# An antibody Fv against a TPR protein from Methanomicrobiales

The binder covers a mostly helical surface of Tetratricopeptide TPR_2 from Methanomicrobiales, where hydrophobic side chains lie among many acidic ones. All structures here are computed, and each effect comes from comparing modelled interfaces rather than from measurement.

Target sequence: MFWREIELNPEEPAIWDNLGDCYEMIGESEKAIEAYFRSIELGLEDPEVYMRLADLLISQGDYEESLELFDLIITMTPDDAEVWKVRADILYELSRYSEALESVNTG

Starting design: VH: QVQLVQSGAEVKKPGASVKVSCKASGYNFLALVIHWVRQAPGQRLEWMGWIDLLNDETKYSQKFQGRVTITRDTSASTAYMELSSLRSEDTAVYYCAGRPKFKYLPNRLGYWGQGTLVTVSS VL: DIQMTQSPSTLSASVGDRVTITCRASQSISDDLAWYQQKPGKAPKLLIYDATSLQSGVPSRFSGSGSGTEFTLTISSLQPDDFATYYCQQSYSDVWTFGQGTKVEIK

Folding the sequences together gives this model.
């Protein structure tokens, strides 16, 4: 656990990212989500963390919030075809089919 | 850390418009929701509206509907509030304030600009 | 609109005093309440969110309590830096509203 590191450096995004990874490894998905969002709130701009969080939200059935994360990921990595494809899959789950087609065609 | 820096004080005549800028730094600009809040001398804080910087969606207080326009310039990392048809009672300090857009984060105004005094006088 | 009413409007206190400020909502707002401190010529500063959660960097002498329609901000031992105006604010509805403020003055 990274609780002592949080106590010493509570404003460090990487520590909250690491805590999220730990919670995910032990199956504590809700706590992992909280830790990842805390990391992002503190200014983390690593698209890999956004993607891990988005995948976790999809597994929890929260497609709307996951879509918002993918829209941000696209601003960071606009040339990543896989990101556009996953975005389209999320849009299909939300029954937003014309937007899903646009996302596939852009990727 | 998120920083919000606003444009300087303005003096306007009744009937004019004012446009106040709010430049954000230290955070992904598109991941913010920017609120505008004003405070007339000796009065309470008054919410005017917000903009979701990712999708450009806005919400306005009914009191200001039709007179306020909140916009963004993504390339400048700047939000704007324009208030038209100014009256003397619009004299106030105008604040921008920010929060992360995600529903999993608390819905609170943790980041505030320094304020912009707008004086409306004849 | 949800009306927020604070009491008292003005409070005179000495350093070391326990200070209590009450905020009442015109309808239930669950725990969607924040407390702000504002000093003259300065922007408001967030102290408490979700009725009871202390914002990072805020001294532990500040605490919040309540839910539904009645909320309290407490300063356990007033310090010189705490002479200011305090506002409650609800975010339960799409239209956000603030209380009228409580000015805490030196006795």
């Amino acid at each position: 656990m990274f609780w002592r590191e949080i106590e010493l450096n509570p404003e460090e995004p990487a520590i909250w990212d690491n805590l999220g990874d730990c919670y995910e490894m032990i199956g504590e998905s809700e706590k992992a989500i909280e830790a990842y969002f805390r990391s992002i709130e503190l200014g983390l701009e690593d698209p890999e963390v956004y993607m891990r969080l988005a995948d976790l939200l999809i597994s929890q059935g929260d497609y709307e919030e996951s879509l918002e994360l993918f829209d941000l990921i696209i601003t960071m990595t606009p040339d990543d075809a896989e990101v556009w494809k996953v975005r389209a899959d999320i849009l299909y789950e939300l029954s937003r089919y014309s937007e899903a087609l646009e996302s596939v065609n852009t990727g | 850390q998120v920083q919000l820096v606003q444009s300087g004080a303005e003096v306007k005549k009744p009937g004019a418009s004012v446009k106040v800028s709010c430049k954000a730094s230290g955070y992904n600009f598109l991941a913010l929701v920017i609120h505008w809040v004003r405070q007339a001398p000796g009065q309470r804080l008054e919410w005017m509206g917000w903009i979701d910087l990712l999708n450009d969606e806005t919400k306005y207080s009914q009191k200001f509907q039709g007179r306020v326009t909140i916009t963004r310039d993504t390339s400048a990392s700047t939000a704007y509030m324009e208030l038209s048809s100014l009256r003397s009672e619009d004299t106030a300090v105008y604040y921008c304030a920010g929060r992360p857009k995600f529903k999993y984060l608390p819905n609170r105004l943790g980041y505030w600009g320094q304020g912009t005094l707008v004086t409306v006088s004849s | 609109d949800i009306q927020m009413t604070q009491s008292p409007s003005t409070l005179s206190a000495s350093v070391g005093d326990r200070v209590t400020i009450t905020c009442r909502a015109s309808q239930s707002i669950s725990d969607d309440l924040a407390w702000y401190q504002q000093k003259p010529g300065k922007a408001p500063k967030l102290l408490i969110y979700d009725a009871t959660s202390l914002q990072s960097g805020v001294p532990s002498r500040f605490s919040g309590s309540g839910s539904g329609t009645e909320f309290t901000l407490t300063i356990s031992s007033l310090q010189p830096d705490d002479f200011a105006t305090y506002y409650c604010q609800q975010s339960y509805s799409d239209v956000w509203t603030f209380g009228q403020g409580t000015k805490v003055e030196i006795k």

Residues are numbered sequentially along each chain, not by an antibody scheme. Binder residues are marked VH or VL, and unmarked residues belong to the target. Each step is compared with the baseline, the best design so far.

## Step 1: VH N28I, K101P and F102L

What do VH N28I in CDR-H1 and VH K101P and F102L in CDR-H3 do?

Result: Predicted binding is weaker. Originally, VH N28 hydrogen-bonds to E45 through the backbone, VH K101 pairs with E68, and VH F102 rests against F37, E65, L69 and L72. The variant cannot be placed reliably, so its contacts offer no explanation.

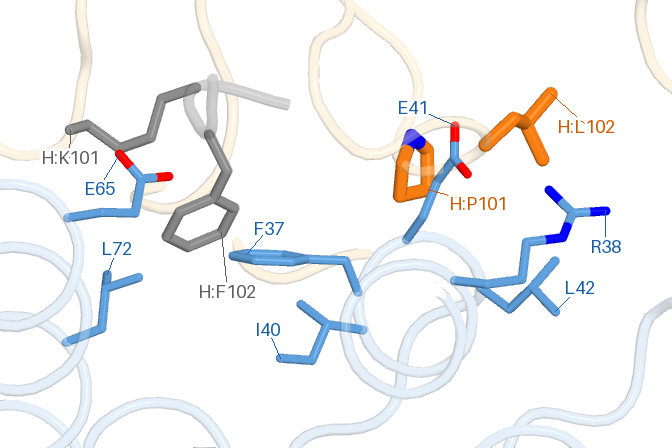
VH F102L and K101P laid onto the earlier pose near F37, E65 and L72, with old side chains gray, new ones orange and target residues blue. The close-ups each come from a single predicted structure, whose polar contacts are dashed; the text goes by what most predictions agree on, which may be fewer bonds.

## Step 2: VH P100R

How does VH P100R in CDR-H3 fare?

Result: The variant is expected to be a weaker binder. The proline only grazes E41, and the arginine version has no dependable pose. Positive charge evidently does not help everywhere on this acidic surface.

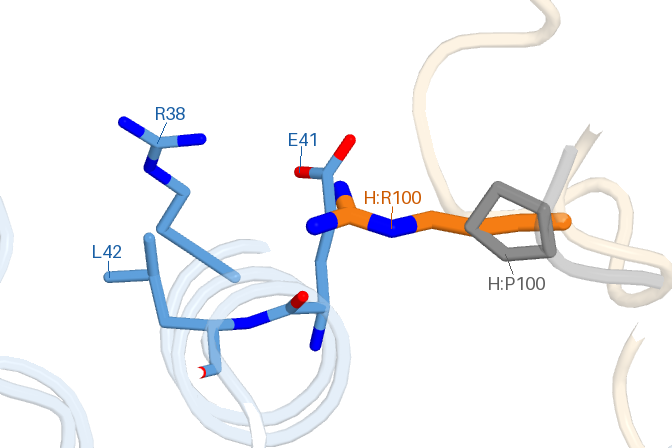
VH P100R laid onto the earlier pose beside R38, E41 and L42.

## Step 3: VH Y104R

What follows from VH Y104R in CDR-H3?

Result: Predicted binding is much stronger, and this becomes the baseline. The tyrosine lies against I33, F37, L57, D62 and E65, hydrogen-bonding to D62. Arginine still packs against F37 and E65 but forms salt bridges with E30, D62 and E65. Matching this acidic cluster probably outweighs the lost hydrophobic contact and the salt bridges that VH K101 and K103 give up.

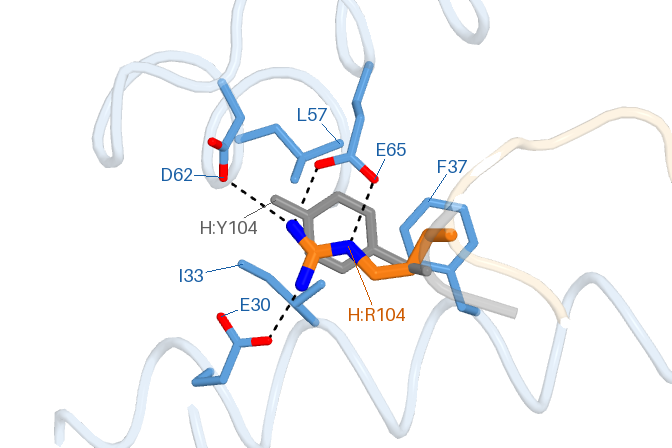
VH Y104R with E30, F37, D62 and E65.

## Step 4: VH L54S, R104Y and L105V

What happens with VH L54S in CDR-H2 and VH R104Y and L105V in CDR-H3?

Result: Predicted binding is sharply reduced. The changes remove the arginine's charge and shorten two leucines, VH L54 against D71 and VH L105 against F37 and E41. No trustworthy pose emerges, and the blame cannot be divided.

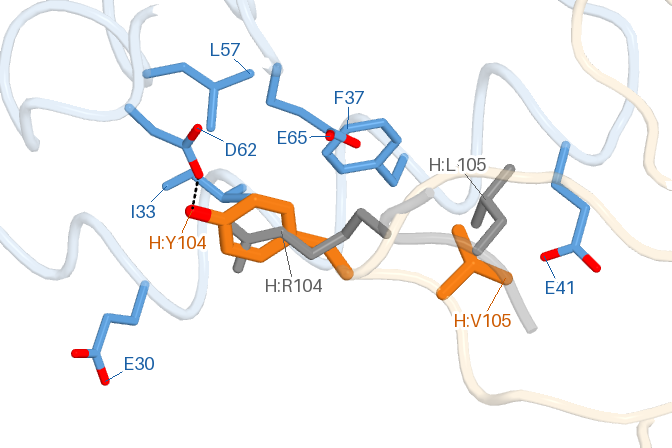
VH R104Y and L105V with F37, E41, D62 and E65.

## Step 5: VH P100L and P106K

How do VH P100L and P106K, both in CDR-H3, affect the complex?

Result: The pair is predicted to stabilize it and is carried forward. Leucine packs against I40 and E41, where proline hardly reaches, while VH 106 has no lasting contact before or after. VH R104 loses its bridge to D62. The added packing is a plausible cause, although neither replacement is tried alone.

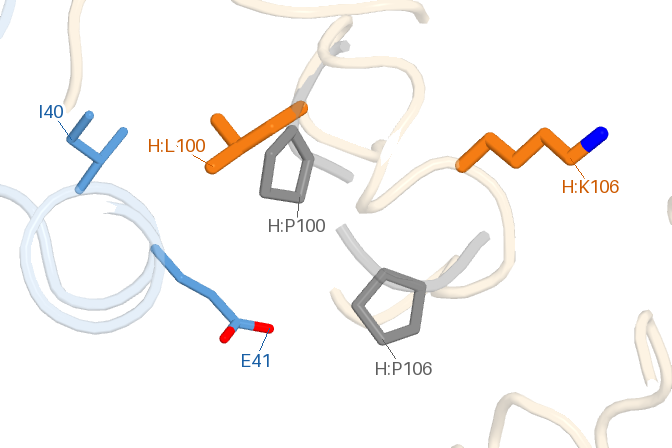
VH P100L and P106K with I40 and E41.

## Step 6: VH R104Y and VL D32E

What comes of VH R104Y with VL D32E in CDR-L1?

Result: Predicted binding is weaker. Tyrosine regains I33, L57 and the hydrogen bond to D62 but cannot form the salt bridge with E65. VL 32 stays off the interface. Together with step 3, this suggests that charge matters more than an aromatic ring at VH 104.

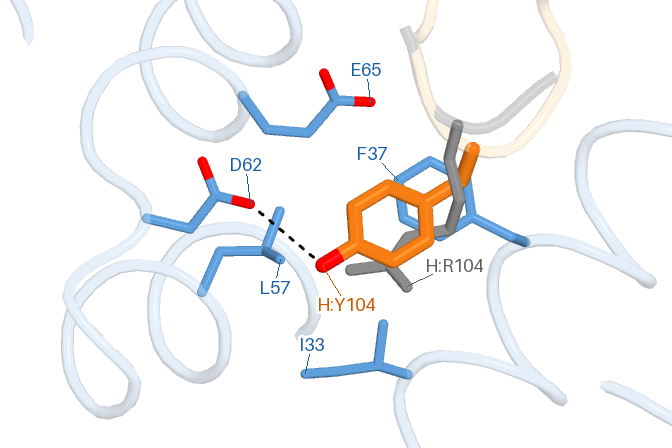
VH R104Y with I33, F37, L57, D62 and E65.

## Step 7: VH F102N and VL S56N

What is the effect of VH F102N with VL S56N in CDR-L2?

Result: They are predicted to diminish binding greatly. In the baseline, VH F102 covers F37, L69 and L72, and VL S56 hydrogen-bonds to E11. A small polar amide probably suits that hydrophobic patch poorly, but the variant's pose is too uncertain to tell.

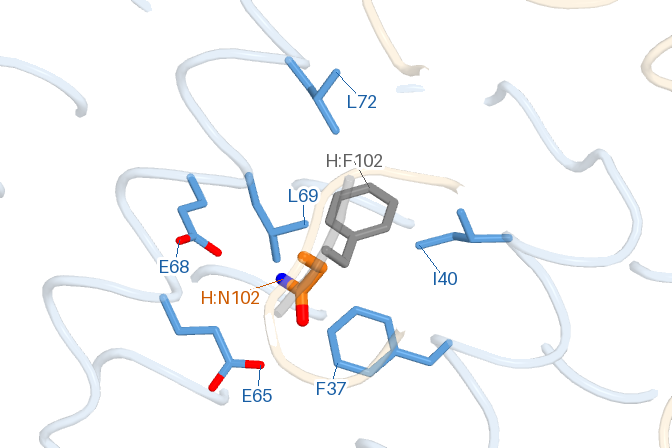
VH F102N with F37, L69 and L72.

## Step 8: VH Y27Q and F102D

How does the design respond to VH Y27Q in CDR-H1 and VH F102D?

Result: It is expected to be a far weaker binder. VH Y27 hydrogen-bonds to the I40 backbone and lies against G43 and E45, all of which glutamine merely brushes. Aspartate at VH 102 keeps F37 but loses L69 and L72, and brings negative charge to an acidic surface. Either change could be costly.

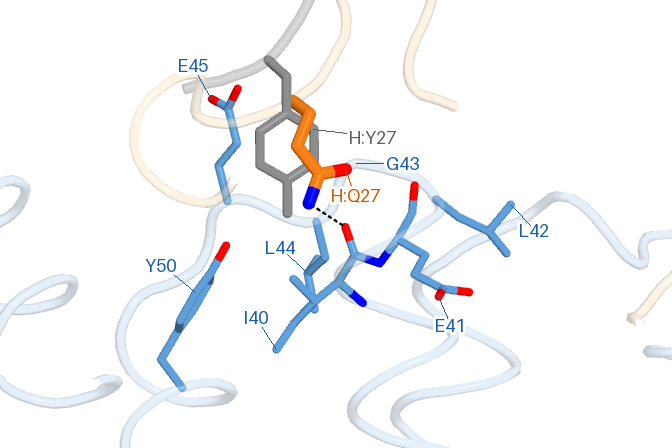
VH Y27Q with I40, G43 and E45.

## Step 9: VH N28P, A31D and R104Q

What do VH N28P and A31D in CDR-H1 do alongside VH R104Q?

Result: They are predicted to destabilize the complex severely. Proline touches L72 but loses the backbone hydrogen bond to E45, and aspartate puts a charge against L72 in place of alanine's methyl group. Glutamine keeps F37 without the E65 salt bridge. All three may contribute.

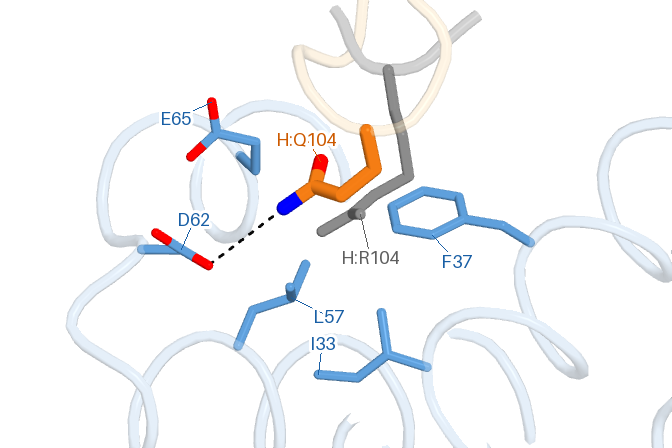
VH R104Q with F37, D62 and E65.

## Step 10: VH N28T, R104N and Y111F

How do VH N28T and the CDR-H3 replacements VH R104N and Y111F fare?

Result: Predicted binding is much weaker. Threonine keeps the backbone bond to E45 and adds another hydrogen bond, while VH 111 only skims E41 with either ring. Asparagine touches F37 and E65, with a backbone hydrogen bond to the latter, but is neutral. The missing salt bridge is a likely contributor.

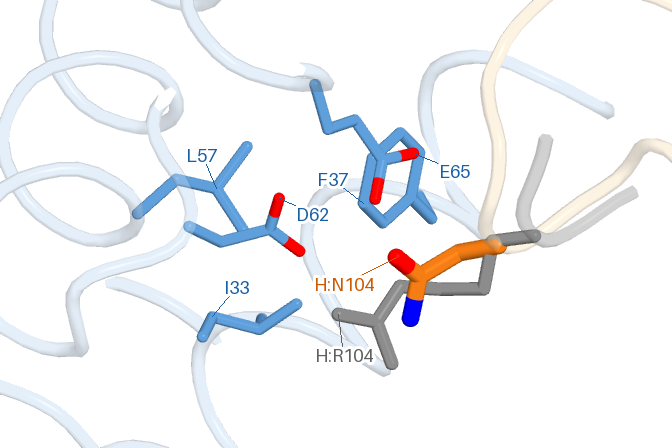
VH R104N with F37, D62 and E65.

## Step 11: VH L53N, VH K101I and VL V95T

What follows from VH L53N in CDR-H2, VH K101I in CDR-H3 and VL V95T in CDR-L3?

Result: The trio is predicted to boost binding and joins the baseline. VH K101 packs against L72, whereas isoleucine only grazes E68 and L72. The other two positions make no stable contact in either form. VH Y111 gains a hydrogen bond to the E41 backbone, but that also appears in steps 6 and 9, so the contacts do not clearly explain the gain.

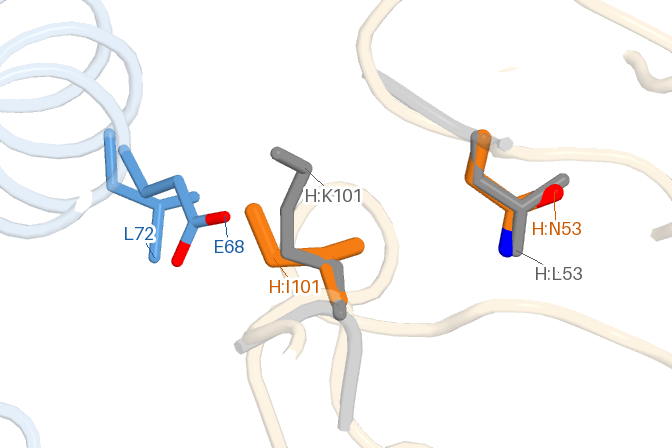
VH K101I and L53N with E68 and L72.

## Step 12: VH F102L, VH R104Y and VL S93N

What happens when VH F102L and R104Y accompany VL S93N in CDR-L3?

Result: Predicted binding is greatly reduced. Leucine preserves the phenylalanine's contacts with F37, E68 and L69 and adds L72, while VL 93 stays clear of the target. Tyrosine retains only F37. Losing the E65 salt bridge probably matters again, though leucine may also fill its site less well.

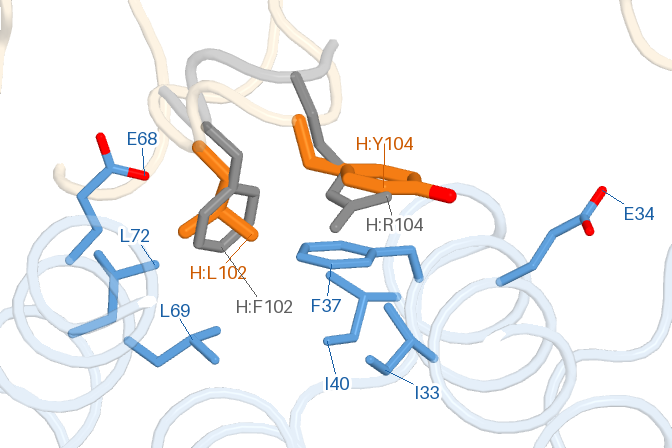
VH F102L and R104Y with F37, E68, L69 and L72.

## Step 13: VH A31T, K103S and R108D

What is the effect of VH A31T with VH K103S and R108D in CDR-H3?

Result: A weaker binder is expected. Threonine still touches L72, and serine keeps the backbone bond to E68 while trading lysine's packing for another hydrogen bond. Aspartate loses the salt bridge and packing that VH R108 makes with E41. Removing two positive charges and adding a negative one plausibly hurts against this target.

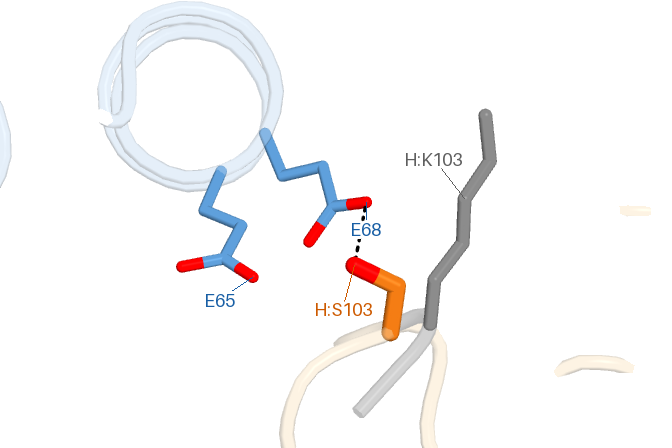
VH K103S with E65 and E68.

## Step 14: VH Y27H, VH L100E and VL S56D

How do VH Y27H, VH L100E and VL S56D affect binding?

Result: They are predicted to diminish it. Histidine loses the tyrosine's hydrogen bond to I40 and its close fit against G43 and E45. Glutamate gives up the leucine's packing on I40 and only skims the like-charged E41. VL D56 exchanges the E11 hydrogen bond for a salt bridge with R38, apparently too little to compensate.

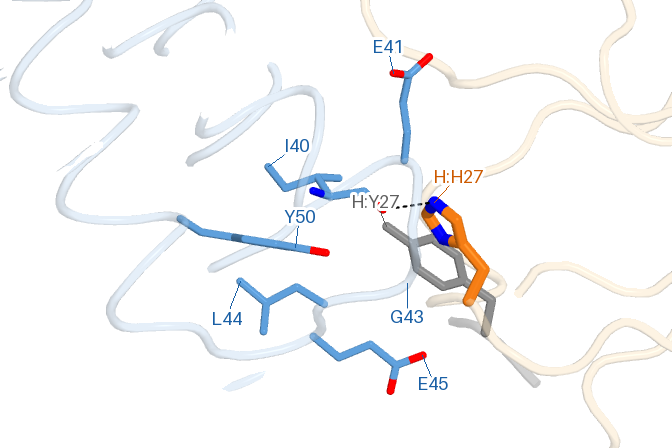
VH Y27H with I40, G43 and E45.

## Step 15: VH T58P and R99S

What do VH T58P in CDR-H2 and VH R99S in CDR-H3 do?

Result: Predicted binding is essentially unchanged, and the baseline stays. Neither position holds a contact with the target before or after, which may explain the small effect.

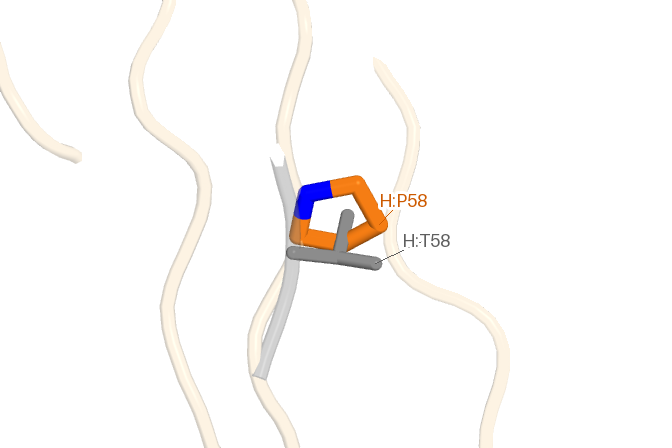
VH T58P, with no target residue close enough to be drawn.

## The final design

The best design is the one from step 11, carrying VH L53N, P100L, K101I, Y104R and P106K with VL V95T. Its predicted binding is much stronger than the starting design's, and its interface is modelled with moderate confidence.

Final design: VH: QVQLVQSGAEVKKPGASVKVSCKASGYNFLALVIHWVRQAPGQRLEWMGWIDNLNDETKYSQKFQGRVTITRDTSASTAYMELSSLRSEDTAVYYCAGRLIFKRLKNRLGYWGQGTLVTVSS VL: DIQMTQSPSTLSASVGDRVTITCRASQSISDDLAWYQQKPGKAPKLLIYDATSLQSGVPSRFSGSGSGTEFTLTISSLQPDDFATYYCQQSYSDTWTFGQGTKVEIK

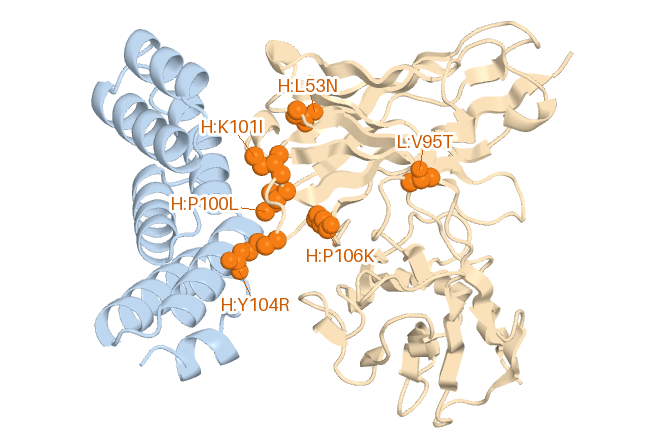
The whole final complex, with the target pale blue, the binder pale orange and side chains that differ from the start as orange spheres.

## What this target wants from a binder

The predictions most clearly favor arginine at VH 104, lying against F37 and pairing with E65. They also favor keeping VH R108 opposite E41 and VH K103 beside E68.

Around these charges, the favored designs have phenylalanine at VH 102 over F37 and L69, leucine at VH 100 against I40, and tyrosine at VH 27 bonding to the I40 backbone. VH N28, L30, A31, L54, L105 and Y111 and VL S56 complete the interface. Support for these choices is less direct, since it comes from combined replacements or contacts alone.

The predictions argue against neutral residues at VH 104 and arginine at VH 100. More tentatively, they disfavor small polar residues at VH 102, glutamine or histidine at VH 27, and new acidic side chains at VH 31, 100, 102 or 108.